Scientist: The target is an OmpR/PhoB-type domain-containing protein from Yersiniaceae: MENRLFGFLLDEGIQLDIANKRIMRYQAETPESAMYLRIVTLSDIQLRLLLLLLTNKPGDVILKNDIMMNMLSEDGKELLSSNQKLWYLMKVLRKKLSSIGMEEGFISNAYGVGYFVNAHNVSPIFI

The starting minibinder is: MRIYFTLGGIRVLLEFRDDDDDTTTIVVRPLNGPDPEVLREAAAIAEEIEYIRQRAKRARRRRRQ

Backbone model:
Amino acid sequence: MENRLFGFLLDEGIQLDIANKRIMRYQAETPESAMYLRIVTLSDIQLRLLLLLLTNKPGDVILKNDIMMNMLSEDGKELLSSNQKLWYLMKVLRKKLSSIGMEEGFISNAYGVGYFVNAHNVSPIFI
Amino acid sequence: MRIYFTLGGIRVLLEFRDDDDDTTTIVVRPLNGPDPEVLREAAAIAEEIEYIRQRAKRARRRRRQ
Repeated sequence: MENRLFGFLLDEGIQLDIANKRIMRYQAETPESAMYLRIVTLSDIQLRLLLLLLTNKPGDVILKNDIMMNMLSEDGKELLSSNQKLWYLMKVLRKKLSSIGMEEGFISNAYGVGYFVNAHNVSPIFI
Repeated sequence: MRIYFTLGGIRVLLEFRDDDDDTTTIVVRPLNGPDPEVLREAAAIAEEIEYIRQRAKRARRRRRQ
């Protein structure tokens, strides 16, 4: 039986849903018994970048060149052809993560070197 | 967008608040008493509705082709 990676469970009630290309955060509103669900959608390239980061050990720096080399289209063309394009993609991705309440340091920059995930919980979810 | 329905005898309100083009907040509110199971099921319904909404937004962008 084939196990398929469904997503990731992250800190503070946040889940990545790979099939639907979205990140969701669940918060209960205690006094009124209402639940707040925040959902942000990701583009294909944003999702691929996030998956690359989440499959590396938290705290381990991924070199900028390694990120760019792992971001290839199906026909082998580089999706990120320069450091500036990588920087901009990271900026947009981090802004989307912040929009649902993710900590700003979740993706951390090791300036001049690369990026790493700074999280306590990164748990894959298989179906 | 606001959607009312009944689930397990509990009336539920879903309120969709578009924070920006890519971000949505959904309030799931039981109207005649708290029920954790109903909230869980209502959240799943809300997630599916949001998926359909986002798919429709992508289809509209393709009309320029």

Every structure and binding effect here, however plausible, is computed rather than measured.

Do the binder mutations Asp19 to Asn and Arg29 to Phe damage binding?

Colleague: They do; predicted binding suffers badly. Strand residues Asp19 and Arg29 originally graze target Arg38 and rest against target Ala34, respectively. The variant cannot be placed reliably, so the cause is unclear.

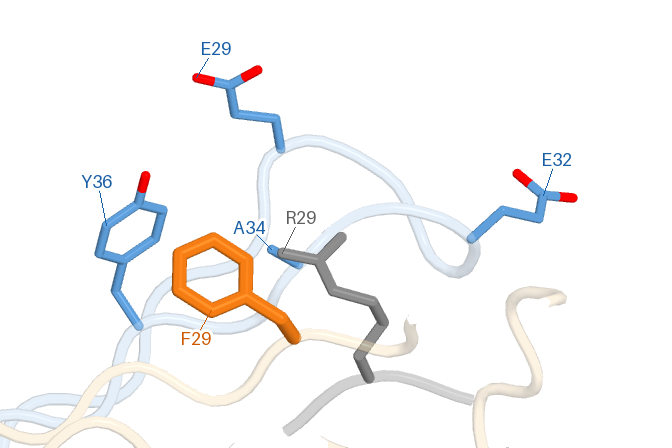
Arg29 to Phe near target Glu29, Glu32, Ala34 and Tyr36, with the old side chain gray, the new one orange and target residues blue. Throughout, dashed lines are the polar contacts of just the one model drawn; the discussion ignores those that don't recur across predictions.

Scientist: Is Ile26 to Val with Pro30 to Leu beneficial, detrimental or neutral?

Colleague: Beneficial in the prediction, so this becomes the template, the design we build on. Both sit in the binder's third strand. Val26 keeps its backbone hydrogen bond to target Leu37, though side-chain packing there is lost. Leu30 lies against target Ser33 and forms a backbone hydrogen bond with it. Binder Asp35, Pro36 and Leu39 also engage target Glu32. Proline has no amide hydrogen, so replacing it may extend the strand pairing, though neither mutation is tested alone.

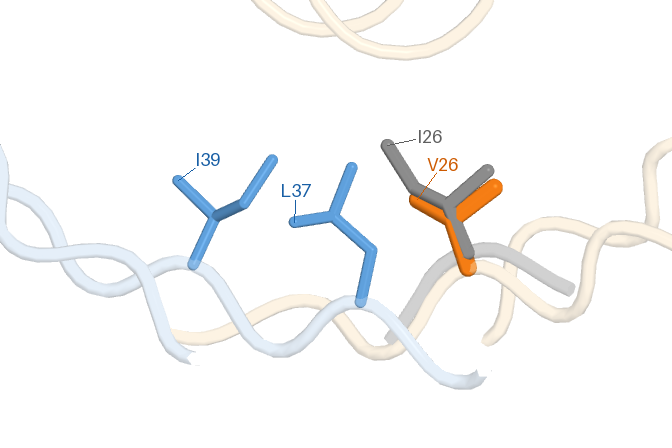
Ile26 to Val beside target Leu37 and Ile39.

Scientist: Summarise the consequence of Pro34 to Leu with Gln54 to Asn.

Colleague: Reduced predicted binding. Loop residue Pro34 nestles against target Pro31, Glu32 and Ser33; leucine retains only Ser33, and binder Asp35 and Pro36 let go of Glu32. Asn54, in the helix, gains a hydrogen bond to target Thr41, apparently too little to compensate.

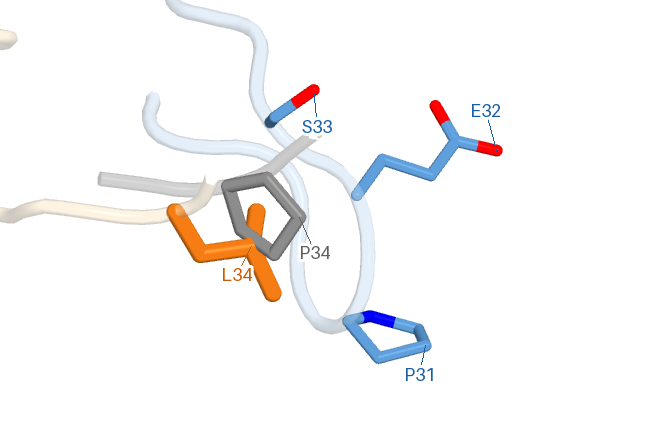
Pro34 to Leu beside target Pro31, Glu32 and Ser33.

Scientist: Does Val26 to Trp with Glu47 to Ser hurt?

Colleague: It doesn't; modelled binding is about stable, and the template stays. Trp26 keeps the backbone bond to target Leu37. In the helix, Ser47 gives up glutamate's contacts with target Met24 and Tyr26 but adds a hydrogen bond to target Arg22, while binder Ala43 meets Tyr26. Gains and losses may cancel.

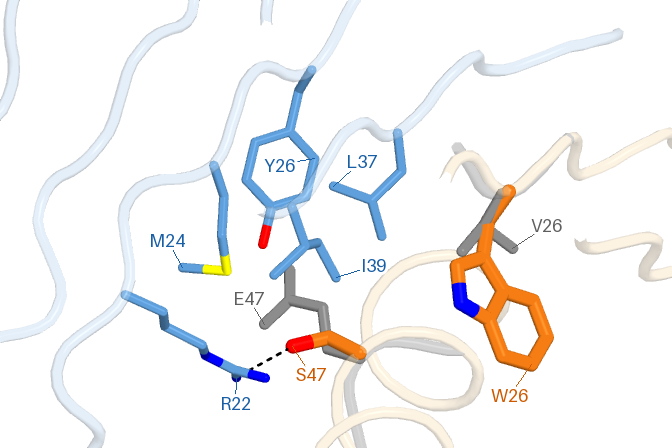
Glu47 to Ser and Val26 to Trp near target Arg22, Met24, Tyr26, Leu37 and Ile39.

Scientist: What label fits Leu39 to Ala with Glu50 to Pro?

Colleague: Strongly detrimental, as computed, with no dependable binding geometry. In the template's helix, Leu39 contacts target Glu32, Ala34 and Met35, and Glu50 leans on target Ile39. Alanine removes nonpolar bulk and proline tends to break helices, so either could be responsible.

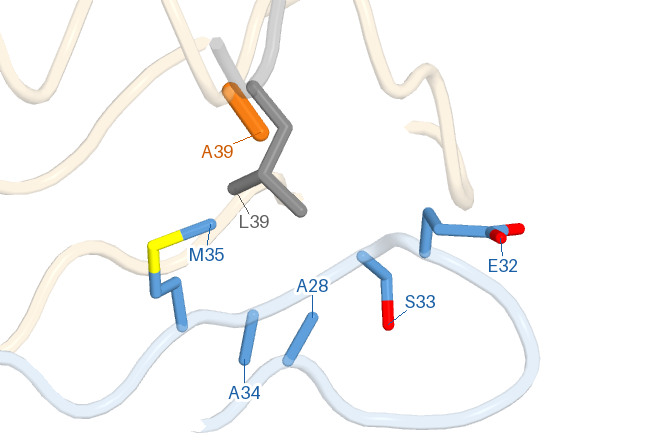
Leu39 to Ala, overlaid on the template's pose, near target Ala28, Glu32, Ser33, Ala34 and Met35.

Scientist: And the consequence of Leu39 to Ala with Glu47 to Gln?

Colleague: Greatly reduced predicted binding, again without a trustworthy placement. Glutamine removes a charge beside target Arg22, Met24 and Tyr26. Still, both Ala39 variants fare this way, suggesting that leucine's packing matters.

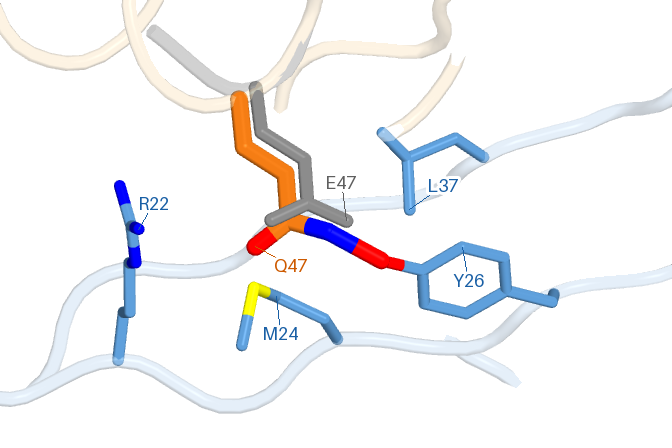
Glu47 to Gln near target Arg22, Met24, Tyr26 and Leu37.

Scientist: Is binding damaged by Asp22 to Glu with Leu30 to Gln?

Colleague: It is; predicted binding drops sharply. The longer Glu22, in a loop, keeps the salt bridge to target Lys96 and the backbone bond to target Thr41, but loses a second hydrogen bond to Thr41. Gln30 retains only its backbone bond to target Ser33, and binder Pro34 and Asp35 lose contacts. Both ends of the pairing seem to loosen.

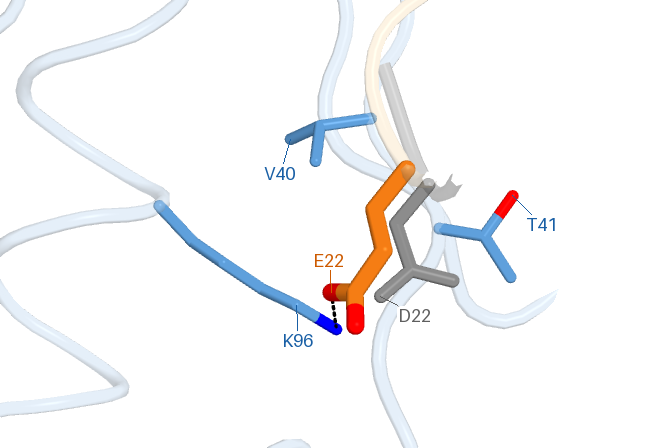
Asp22 to Glu near target Val40, Thr41 and Lys96.

Scientist: How would you label Arg29 to Lys with Leu30 to Phe?

Colleague: Very detrimental in the model, which finds no convincing arrangement. Arg29 only brushes target Ser33, Ala34 and Tyr36, and lysine preserves its charge. Phenylalanine may fit poorly where leucine meets Ser33, but that is conjecture.

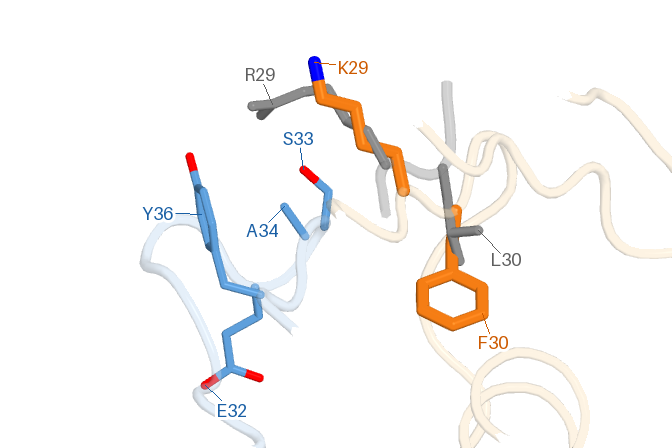
Arg29 to Lys and Leu30 to Phe near target Glu32, Ser33, Ala34 and Tyr36.

Scientist: Sum up Thr24 to Ser with Glu50 to Asp.

Colleague: Enhanced predicted binding, making this the new template. Ser24, in the third strand, keeps the backbone bond to target Ile39. Asp50 still touches Ile39 and gains a salt bridge to target Arg22, which binder Tyr51 now also contacts. The shorter acid plausibly positions its charge better, though serine may contribute.

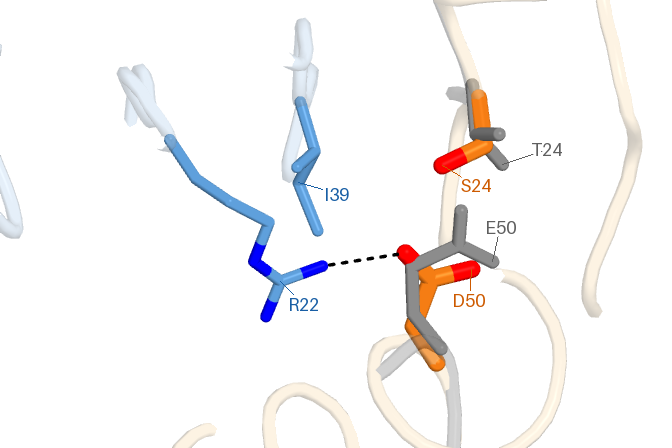
Thr24 to Ser and Glu50 to Asp near target Arg22 and Ile39.

Scientist: Does Ser24 to Lys with Tyr51 to Phe harm binding?

Colleague: It does; computed binding suffers greatly. Lys24 keeps the backbone bond to target Ile39. Phe51, in the helix, retains target Asn20 but loses target Arg22, as does binder Glu47. Either the missing hydroxyl or the long, positive lysine might unsettle that patch.

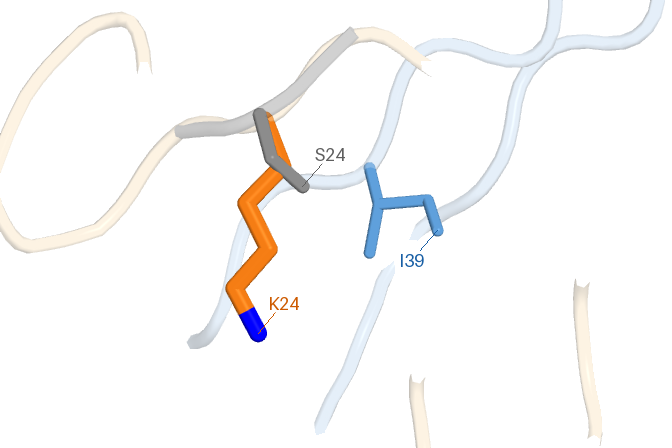
Ser24 to Lys beside target Ile39.

Scientist: Choose a label for Arg29 to Gln with Lys57 to Leu.

Colleague: Detrimental, by prediction. Gln29 still skims target Ser33 and Ala34 but no longer Tyr36, and helix position 57 makes no lasting target contact either way. Both mutations remove positive charge, but the contacts offer little explanation.

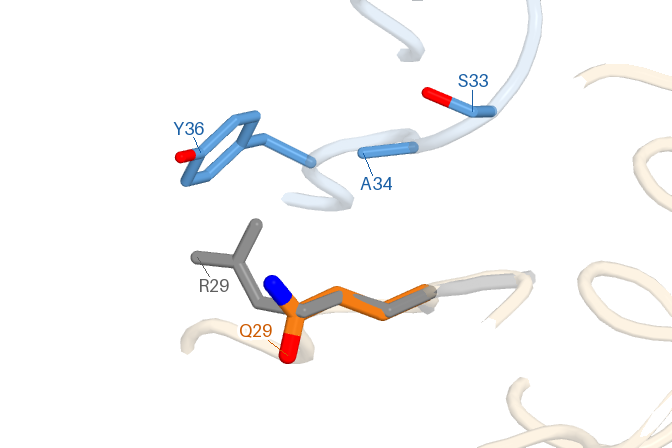
Arg29 to Gln near target Ser33, Ala34 and Tyr36.

Scientist: What follows from Asp35 to Ser with Pro36 to Ala?

Colleague: Essentially unaltered predicted binding, so the template stays. Where the loop enters the helix, Ser35 keeps the backbone bond to target Glu32 and Ala36 still rests against it. Neither contact seems to need the original side chain.

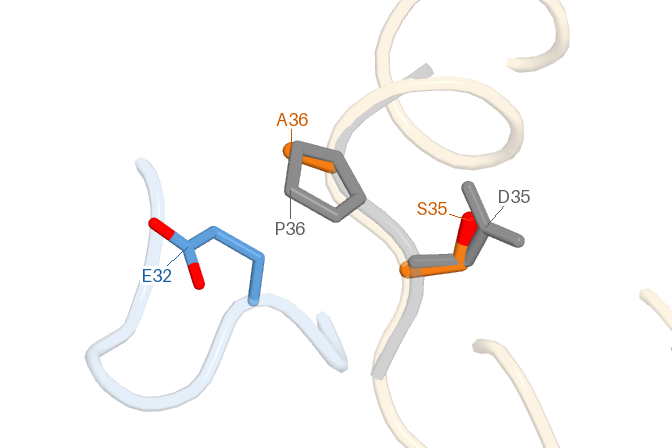
Asp35 to Ser and Pro36 to Ala beside target Glu32.

Scientist: Is Ala43 to Tyr with Arg58 to Val damaging?

Colleague: It is; modelled binding falls steeply. Both are helix positions. Unlike alanine, Tyr43 presses against target Tyr26, Met35 and Leu37, but binder Leu30 loses target Ser33 and binder Pro34 loses target Pro31. Val58 gives up a faint contact with target Thr41. The ring may wedge the neighbouring segment away.

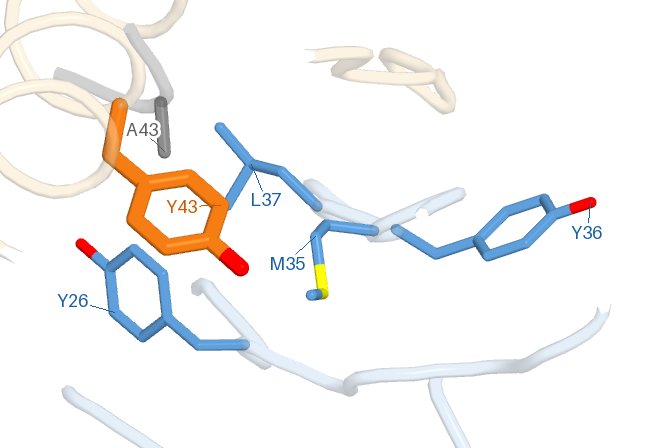
Ala43 to Tyr near target Tyr26, Met35, Tyr36 and Leu37.

Scientist: Which label suits Ser24 to Ile with Leu30 to Ser?

Colleague: Heavily detrimental, as predicted. Both backbone bonds survive, and Ile24 adds packing against target Ile39. However, Ser30 loses leucine's packing against target Ser33, and binder Tyr51 leaves target Arg22. Added bulk at 24 or lost bulk at 30 could explain it.

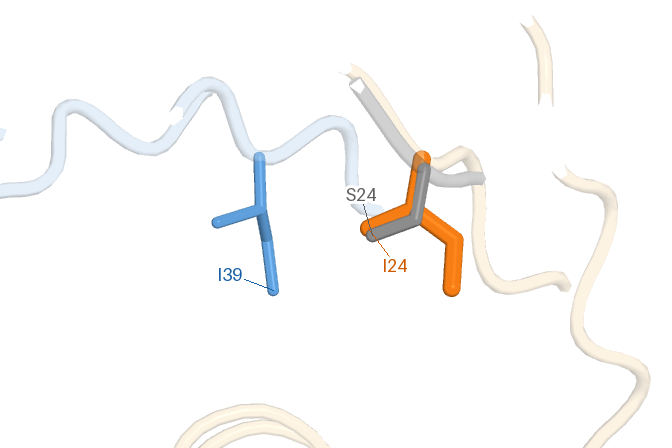
Ser24 to Ile beside target Ile39.

Scientist: Summarise Ser24 to Thr with Glu47 to Gln.

Colleague: Reduced computed binding. Thr24 keeps the backbone bond to target Ile39. Gln47 still hydrogen-bonds to target Arg22 and Tyr26 but loses packing against Tyr26, while binder Ala43 and Tyr51 gain contacts. Lost charge alone is a doubtful explanation, since uncharged Ser47 is tolerated alongside Trp26; threonine may share the cost.

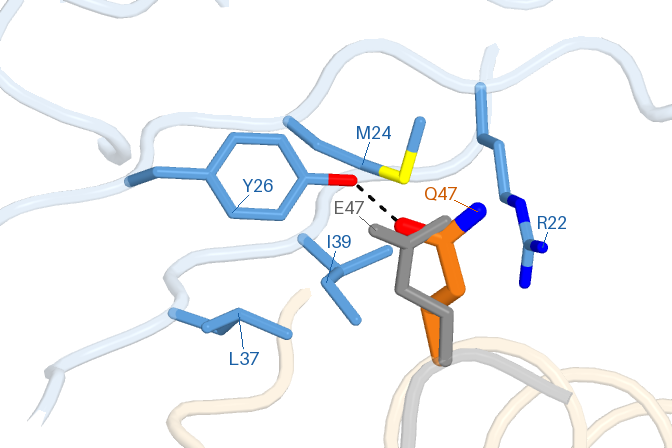
Glu47 to Gln near target Arg22, Met24, Tyr26, Leu37 and Ile39.

Scientist: Does binding suffer with Pro34 to Gly and Pro36 to Ala?

Colleague: It does, in the prediction. Gly34 loses target Pro31 and hardly reaches Glu32 and Ser33, while Ala36 keeps Glu32. Binder Arg29 gains a salt bridge to target Glu29, but binder Asp50 loses its bridge to target Arg22. Since Ala36 is tolerated alongside Ser35, the flexible glycine is the likelier cause.

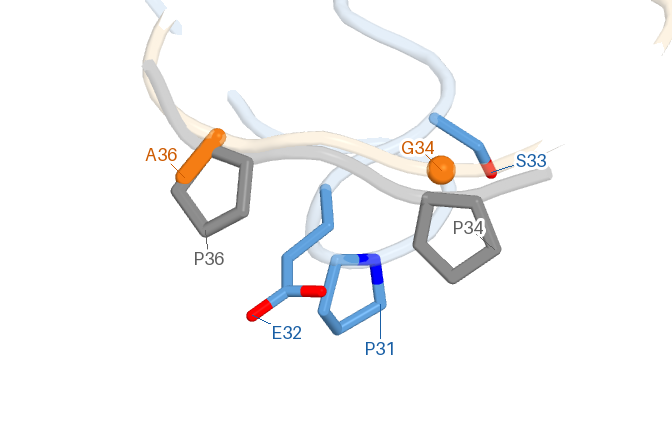
Pro34 to Gly and Pro36 to Ala near target Pro31, Glu32 and Ser33.

Scientist: Which design is best overall?

Colleague: The template carrying Thr24 to Ser, Ile26 to Val, Pro30 to Leu and Glu50 to Asp. It has a confidently modelled interface and far better predicted binding than the start: MRIYFTLGGIRVLLEFRDDDDDTSTVVVRLLNGPDPEVLREAAAIAEEIDYIRQRAKRARRRRRQ

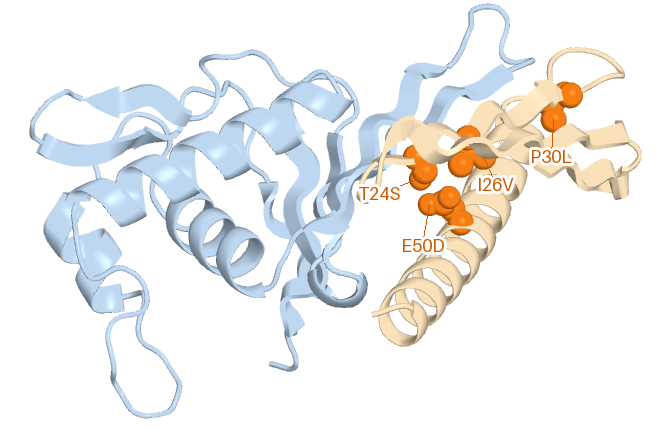
The final complex, with the target pale blue, the binder pale orange and side chains that differ from the start as orange spheres.

Scientist: So what does this target want?

Colleague: The predictions favor an extended strand pairing, with binder positions 22, 24, 26, 28 and 30 making backbone bonds to target Thr41, Ile39, Leu37, Met35 and Ser33. On the binder, they favor aspartate at 22 facing target Lys96, small serine at 24, leucine at 30, and rigid Pro34 with nonpolar Leu39 around target Glu32. In the helix, Asp50 and Tyr51 engage target Arg22, while Glu47 also reaches target Met24 and Tyr26.

Binder positions 26, 35 and 36 look more forgiving. Because the mutations come in pairs, individual effects remain inferences, but the predictions argue against replacing Arg29, Leu30 or Pro34, shrinking Leu39, adding bulk at 24 or 43, and putting glutamine at 47 or proline in mid-helix.